Reading an antibody interface with a DUF3194 protein

The starting design is an antibody Fv directed at a DUF3194 domain-containing protein from Candidatus Verstraetearchaeota.

Target: MVIEVKALPLELVKEACEVGESAARKYVTSKVNERLINSLDIQVKYEEEEVLFSVDVFIDLSPLSGVDPERLADEAADAALSAIDKIVRGK

Starting design: VH: QVQLQQPGAELVKPGASVKMSCKASGYPIDFYDITWVKQRPGQGLEWIGDIFPLLGTTNYNEKFKSKATLTVDTSSSTAYMQLRSLTSEDSAVYYCAREGYYRFPNGYALDYWGQGTSVTVSS VL: DIVLTQSPVSLAVSLGQRATISCRASESVIYGGNSYMYWYQQKPGQAPKLLIYRASNLASGIPARFSGSGSRTDFTLTIHPVEADDVATYYCQQNVNYIATFGGGTKLEIK

Here is the predicted structure of the unmutated complex.
């Protein structure tokens, strides 16, 4: 998942990436008990030449969670992109 | 099922303050802006501002910066708007609405609205 | 702030005909390849209801006779065919630069 943004100062990019990762992680733990999460890898990247952020979320869940990990990953990535957008659009 | 619950009416005196609530249910409130909108009788919609609960960050319409304060209590899933120094110009219906996030749902649209709180400022 | 000018202020349309409502923005509402333009319907005594998001996407549960089009600064809501249930006021809204604004509204009546 990606969001296109205007050219940004480096410090803002770093803040946006940190906030994006935190938002994705918090979203996942709001939906699934942490004990049922076998692994969670959140990659937030700023592509300087395209001037966009990308978020990839990789989740391995216990079958006992009852949650579709691909849908949860998509929702978490969208939560991250939304938080990044709030930072970079002046929120 | 997503819901935003607002009190129906507030009767207040000029010069006083009012703090109205918007109780969210059916979704994880941290990740969605709550937007506040004013509508005077027979008039259009005016954006007051919004608050992003996850970060506690706010944006205000410059017209309302000295009038309104937006807060959220994530533990009770409730957003608040306080209006101060009330005058007859503040008599209106005030809506809260949820802003969806980027792709889900509905791309930053105000996709769910409360029923509105009718504020009447009278002596 | 981006000013949204709706026209006409009101219109009357016969049942089954086409209603066209215009919204013009004082600045482009495009950011990152997306148009941050939205349309809402409001009936008397009710909260607004989302019709169209990002200029041209139909919101869930909204009939296909509603459509949105336009780009940059010029946007259109089209209702075809108009039904009695469409009597309402319609608002455009933008949020491209974190400061949202609404158009002044367009009242649709059946003639």
């Amino acid at each position: 998942m990606v969001i296109e943004v205007k050219a940004l100062p480096l410090e803002l990019v770093k803040e946006a990436c940190e906030v994006g990762e935190s938002a994705a992680r918090k979203y996942v733990t709001s939906k699934v008990n942490e004990r049922l999460i076998n692994s969670l890898d959140i990659q937030v990247k700023y592509e300087e030449e395209e001037v966009l952020f990308s978020v990839d979320v990789f989740i391995d869940l216990s079958p006992l969670s009852g949650v579709d990990p691909e849908r949860l990953a998509d929702e978490a990535a969208d939560a991250a992109l939304s938080a990044i957008d709030k930072i970079v659009r002046g929120k | 099922q997503v819901q935003l619950q607002q009190p129906g009416a507030e009767l207040v005196k000029p010069g006083a303050s009012v703090k109205m609530s918007c109780k969210a249910s059916g979704y994880p409130i941290d990740f969605y802006d709550i937007t506040w909108v004013k509508q005077r009788p027979g008039q259009g919609l005016e954006w007051i501002g919004d608050i992003f609960p996850l970060l506690g960050t706010t944006n205000y319409n410059e017209k309302f910066k000295s009038k309104a304060t937006l807060t959220v209590d994530t533990s009770s899933s409730t957003a608040y708007m306080q209006l101060r120094s009330l005058t007859s110009e503040d008599s209106a219906v005030y809506y809260c609405a949820r802003e969806g996030y980027y792709r889900f749902p509905n791309g930053y649209a105000l996709d769910y609205w409360g029923q509105g709180t009718s504020v009447t400022v009278s002596s | 702030d981006i000013v949204l000018t709706q026209s006409p202020v009101s219109l009357a349309v016969s049942l089954g005909q086409r209603a066209t409502i215009s919204c013009r923005a004082s600045e482009s509402v495009i950011y990152g390849g997306n148009s941050y333009m939205y349309w809402y319907q409001q009936k008397p005594g009710q909260a607004p209801k989302l019709l169209i998001y990002r200029a041209s996407n139909l919101a869930s549960g909204i009939p296909a006779r509603f459509s949105g089009s336009g780009s940059r600064t010029d946007f259109t809501l089209t209702i075809h065919p108009v039904e009695a249930d469409d009597v309402a006021t319609y608002y455009c809204q933008q949020n491209v630069n974190y400061i949202a604004t609404f158009g002044g509204g367009t009242k649709l009546e059946i003639k």

Residues are numbered sequentially along each chain, and those not marked heavy or light belong to the target. Every structure and every effect on binding here comes from a prediction model, with nothing measured.

The heavy chain lies across two target helices. Heavy Phe31, Leu54 and Leu55 cover the one running from Val19 to Tyr27, while heavy CDR-H3 follows the other from Asp78 to Lys86. The light chain meets the loops around Lys6 and Arg89. Each candidate is compared with the parent sequence, the best design up to that point.

Heavy Asp33 forms a salt bridge with Lys86, and heavy Tyr108 packs against and hydrogen-bonds to Asp85. What do heavy D33Y and Y108H do to affinity?

Prediction: They lower it sharply. No reliable bound structure emerges, so contacts cannot explain the loss, though removing a charge partner for Lys86 and adding bulk there may contribute.

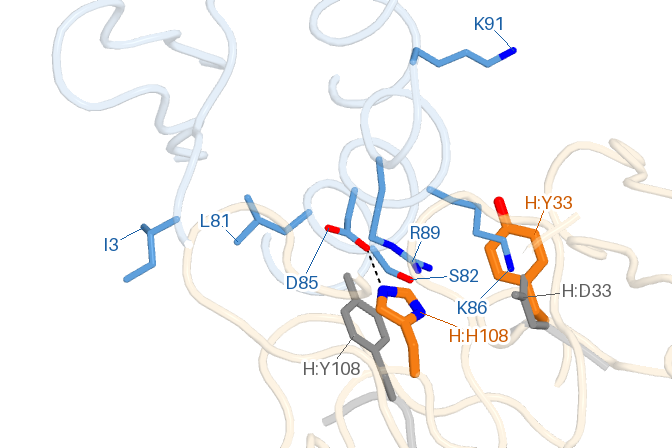
Heavy Y108H and D33Y near Asp85 and Lys86, with old side chains gray, new ones orange and target residues blue. Throughout, dashed lines are the polar contacts of just the one model drawn; some don't hold up in repeat predictions, and the text doesn't count them.

Heavy Arg103 touches Met1 and Asp78, with hydrogen bonds involving Val2 and Asp78. Light Tyr31 rests on Val5, Lys6 and Arg89. How does a candidate with heavy R103I and light Y31F bind compared with the parent sequence?

Prediction: More weakly. The model cannot place it with confidence. Both substitutions remove polar groups beside charged target residues, a possible cost that we cannot assign to either.

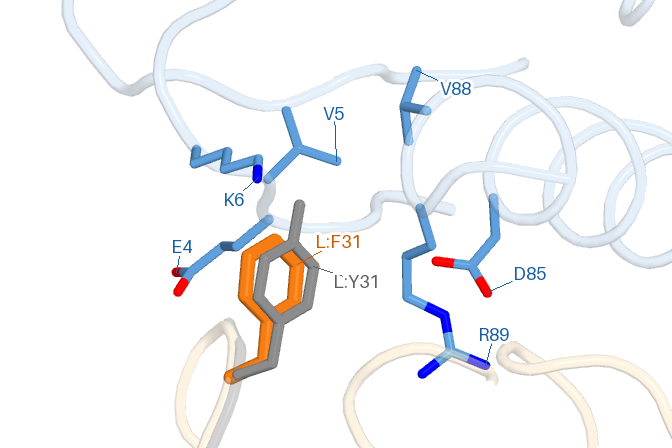
Light Y31F, laid onto the earlier design's pose, near Val5, Lys6 and Arg89.

Heavy Phe52 lies against Ala83 and Lys86, and heavy Tyr102 against Ile3. Do heavy F52L and Y102K gain or lose affinity?

Prediction: They lose it. Two aromatic surfaces disappear together, but the binding geometry is too uncertain to show which matters.

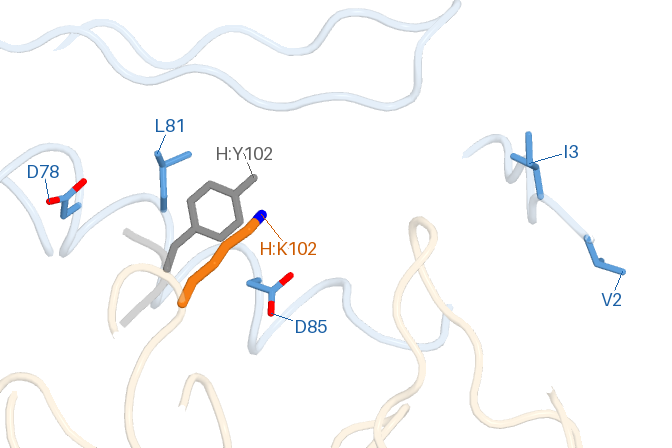
Heavy Y102K near Val2, Ile3 and Asp78.

Return to heavy Asp33, the partner of Lys86, and add heavy Asn59, which has no stable contact. Is binding increased, decreased or unchanged with heavy D33Y and N59R?

Prediction: Greatly decreased, again without a dependable structure. D33Y now appears in two large losses with different companions, suggesting that tyrosine suits this position poorly.

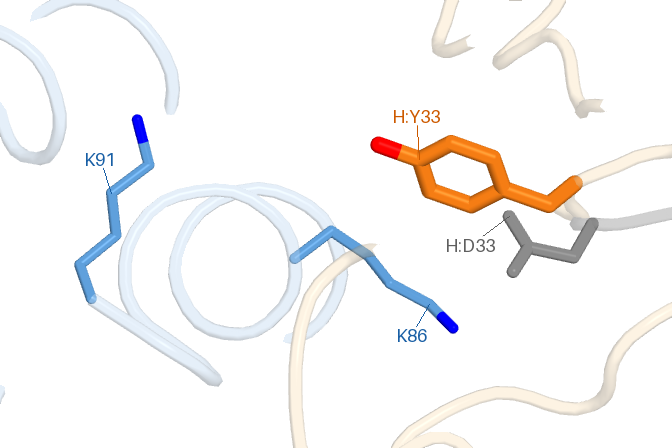
Heavy D33Y with Lys86 and Lys91.

Heavy Tyr101 packs against Asp78, and light Tyr98 against Arg89 and Gly90. Is binding diminished by heavy Y101H and light Y98E?

Prediction: No, it stays about the same. Heavy His101 only grazes Asp78 and Ser82, while light Glu98 pairs with Lys91. The binder shifts, and heavy Asp30 loses its salt bridge to Lys26. Gains and losses may cancel, and the parent sequence stays.

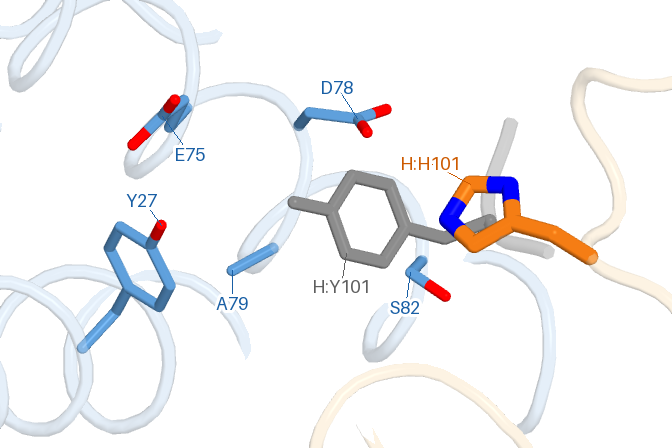
Heavy Y101H near Asp78, Ala79 and Ser82.

Heavy Asp33 still pairs with Lys86, and light Asn95 makes a backbone hydrogen bond with Arg89. What do heavy D33S and light N95D do to affinity?

Prediction: They raise it. Heavy Ser33 hydrogen-bonds to Lys86, and light Asp95 keeps the backbone bond while adding a salt bridge to Arg89. A small polar group may suffice for Lys86, which also has heavy Glu99 as a partner, while Arg89 gains a complementary charge. Both substitutions enter the parent sequence.

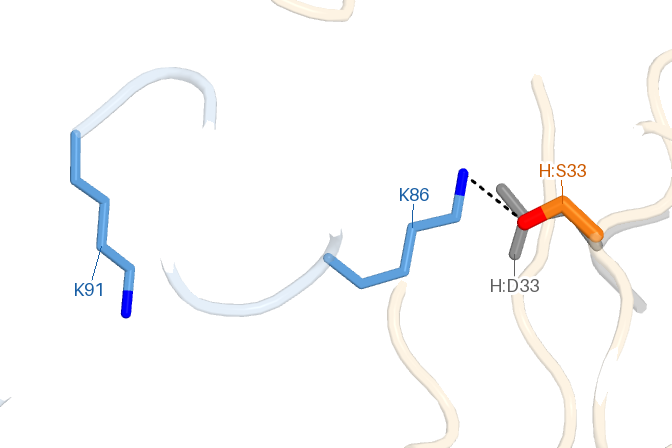
Heavy D33S with Lys86 and Lys91.

In this parent sequence, heavy Arg103 touches Met1 and forms a salt bridge with Asp78, and light Gly33 brushes Glu4. How does a candidate with heavy R103H and light G33T bind by comparison?

Prediction: Much more tightly. Heavy His103 still touches Met1, and it packs against Asp78 and hydrogen-bonds to it through both side chain and backbone. Light Thr33 rests on Glu4, and heavy Phe31 and Phe104 reach Ser30 and Met1, respectively. Histidine may offer a compact fit with the hydrogen bonding that an isoleucine side chain lacks, although threonine could share the credit. Both are carried forward.

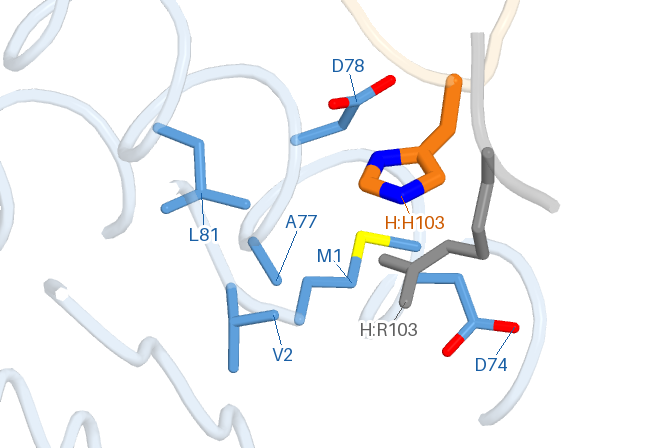
Heavy R103H near Met1, Asp78 and Leu81.

Heavy Phe52 covers Ala83 and Lys86, and heavy Tyr108 now lies on Ser82 and Asp85. Do heavy F52M and Y108W gain or lose affinity?

Prediction: They lose it. Heavy Met52 keeps Lys86 but gives up Ala83, heavy Trp108 extends to Leu81, and the binder shifts, taking heavy Leu55 off Val19. The larger ring may disturb the fit. Alternatively, since leucine at heavy 52 also accompanied a loss, that position may favor a flat ring.

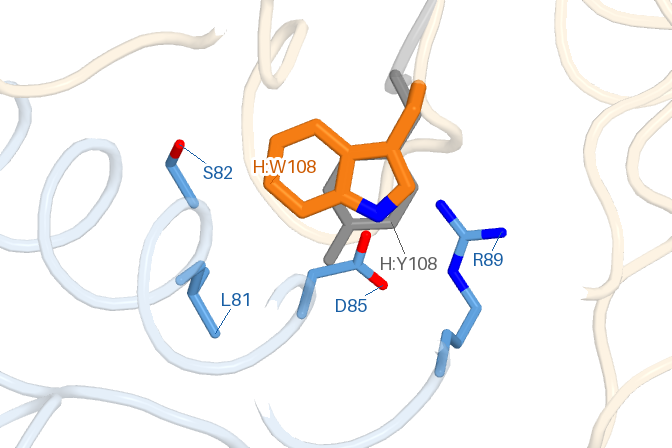
Heavy Y108W near Leu81, Ser82 and Asp85, with the old binder laid onto the new pose.

Heavy Pro28 packs against Lys31, and heavy Ser33 hydrogen-bonds to Lys86. Is binding increased, decreased or unchanged with heavy P28R and S33G?

Prediction: Decreased. Heavy Arg28 bonds to the backbone of Ser30, but heavy Gly33 holds no lasting contact, and heavy Phe52 leaves Ala83. The lost hydroxyl, the lost rigidity of proline or a positive charge near Lys31 could each be responsible.

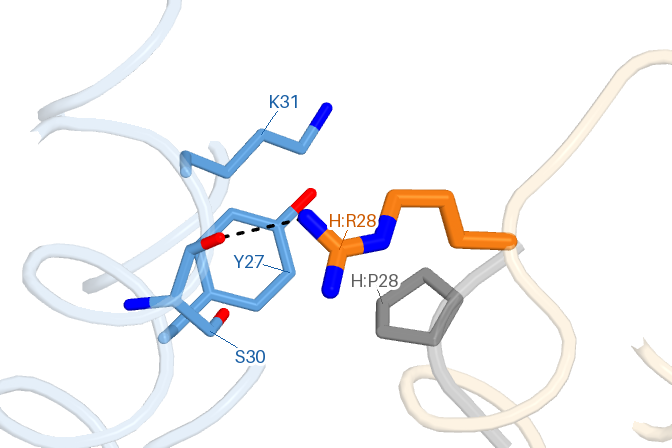
Heavy P28R near Tyr27, Ser30 and Lys31.

Light Tyr31 now packs against Val5, Lys6, Arg89 and Gly90 and bonds to the backbone of Lys6 and Val88. Light Tyr98 packs and hydrogen-bonds along Asp85, Lys86 and Arg89. Is binding diminished by light Y31T and Y98E?

Prediction: Yes, severely. Light Thr31 loses touch with the target, and light Glu98 meets only Arg89 and Gly90. Threonine is probably too short to replace tyrosine. Y98E was tolerated earlier, but with another companion and in a design where light Tyr98 did less, so it may contribute here too.

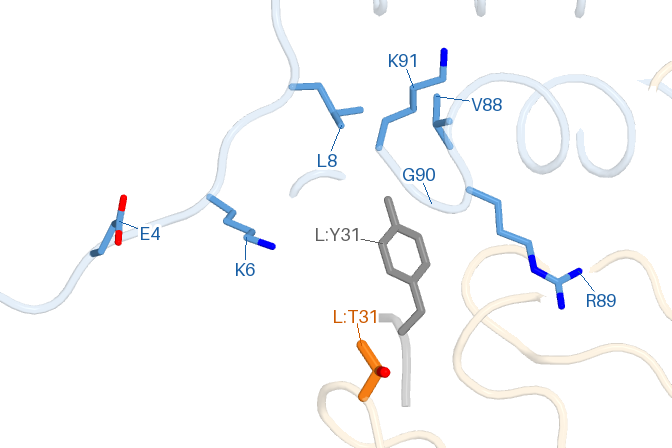
Light Y31T near Lys6, Val88, Arg89 and Gly90.

Heavy Thr57 has no persistent contact, and light Gly32 just grazes Glu4. What do heavy T57I and light G32A do to affinity?

Prediction: They raise it. Heavy Ile57 lightly touches Lys86 and Ile87, and light Ala32 still only grazes Glu4. Such faint contacts explain little, though added nonpolar cover or a stiffer loop might help. Both join the parent sequence.

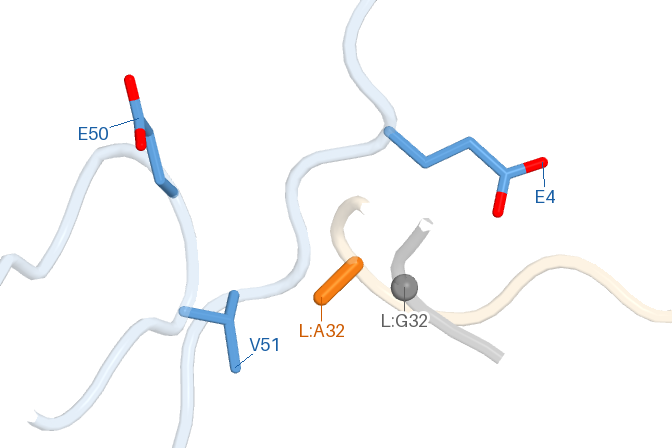
Light G32A near Glu4, Glu50 and Val51.

Heavy Leu54 packs against Ala23. Heavy Glu99 forms a salt bridge with Lys86 while sitting close to the like-charged Asp85. How does a candidate with heavy L54D and E99A bind compared with the parent sequence?

Prediction: Far more weakly. Heavy Asp54 merely brushes Lys26, heavy Ala99 makes no stable contact, and heavy Ser33 loses its bond to Lys86. Losing both nonpolar packing and the polar partners of Lys86 probably outweighs any relief from repulsion.

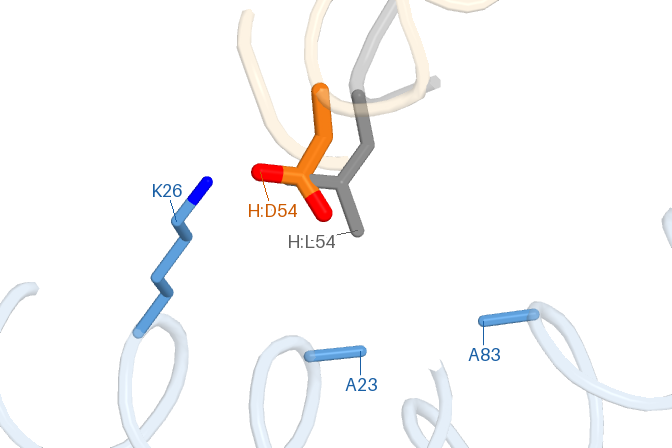
Heavy L54D near Ala23, Lys26 and Ala83.

Take heavy Leu54 on Ala23 again, together with heavy Tyr102, now only skimming Asp78. Do heavy L54D and Y102H gain or lose affinity?

Prediction: They lose a great deal. Heavy Asp54 forms a salt bridge with Lys26, yet no longer covers Ala23. Heavy His102 is out of contact, and heavy Tyr101 leaves Ala79 and Ser82. The new charge pair apparently cannot repay the lost packing.

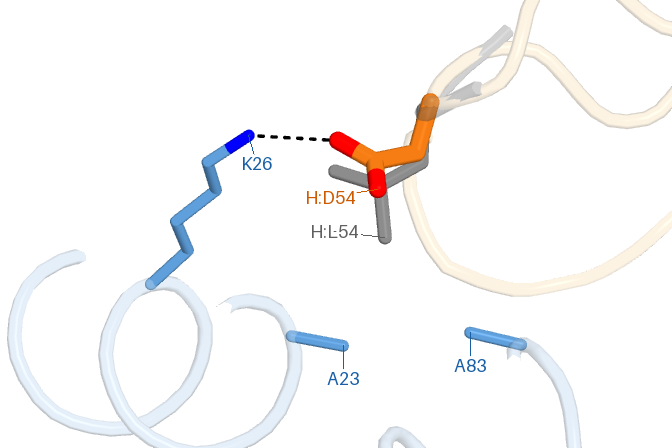
Heavy L54D with Ala23, Lys26 and Ala83.

Heavy Tyr32 lightly touches Tyr27, as heavy Tyr102 does Asp78. Is binding increased, decreased or unchanged with heavy Y32F and Y102H?

Prediction: Decreased. Heavy Phe32 skims Asp78, Ala79 and Ser82, and heavy His102 has no steady contact. Heavy Tyr101 again leaves Ala79 and Ser82, hinting that heavy Tyr102 supports its neighbor. The loss is smaller than when Y102H came with L54D, consistent with that aspartate carrying a cost of its own.

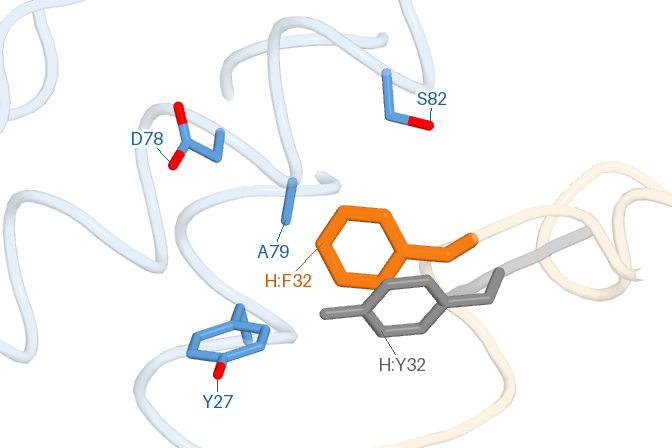
Heavy Y32F near Tyr27, Asp78, Ala79 and Ser82.

Heavy Glu99 pairs with Lys86 close to Asp85, while heavy Ala109 stays clear of the target. Is binding diminished by heavy E99A and A109G?

Prediction: Yes, greatly. Neither new residue holds a contact, heavy His103 loses a hydrogen bond to Asp78, and heavy Tyr108 leaves Ser82. Both candidates with E99A fare much worse, pointing to the salt bridge, although glycine may also loosen the loop.

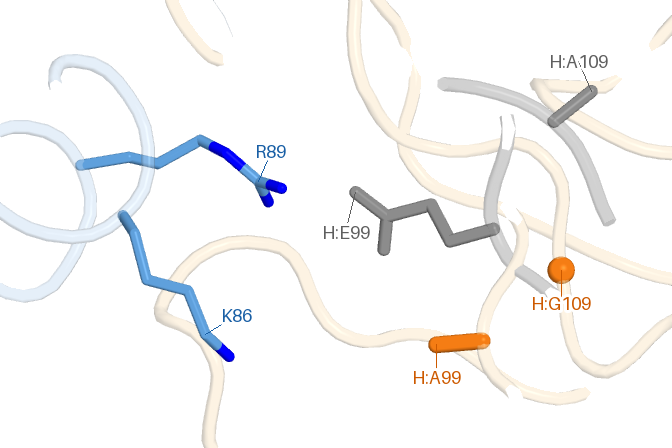
Heavy E99A and A109G with Lys86 and Arg89.

The best design overall carries heavy D33S, T57I and R103H with light G32A, G33T and N95D. It is predicted to bind far better than the start, with a confidently modelled interface.

Final design: VH: QVQLQQPGAELVKPGASVKMSCKASGYPIDFYSITWVKQRPGQGLEWIGDIFPLLGITNYNEKFKSKATLTVDTSSSTAYMQLRSLTSEDSAVYYCAREGYYHFPNGYALDYWGQGTSVTVSS VL: DIVLTQSPVSLAVSLGQRATISCRASESVIYATNSYMYWYQQKPGQAPKLLIYRASNLASGIPARFSGSGSRTDFTLTIHPVEADDVATYYCQQDVNYIATFGGGTKLEIK

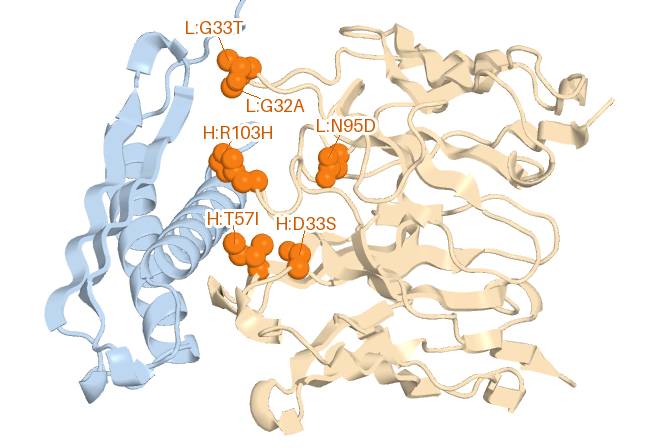
The final complex, with the target pale blue, the binder pale orange and side chains that differ from the start as orange spheres.

What does this target want? Because substitutions came in pairs, preferences at single positions remain inferences. Along the helix from Asp78 to Lys86, the predictions favor histidine at heavy 103 for Asp78, and an acid at heavy 99 with a small hydrogen-bonding residue at heavy 33 for Lys86. Aromatic rings at heavy 52, 101, 104 and 108 supply the packing. On the other helix, they favor nonpolar cover from heavy Phe31, Leu54 and Leu55. Around Arg89, they favor an acid at light 95 among the tyrosines at light 31, 36 and 98. At the margins, the best design has modestly larger side chains at heavy 57 and light 32 and 33.

The predictions argue against tyrosine or glycine at heavy 33, aspartate at heavy 54 and removal of the charge at heavy 99. They also discourage replacing heavy Phe52, Tyr102 or Tyr108, or light Tyr31. A new salt bridge is no assurance of better predicted binding when it comes at the expense of existing packing.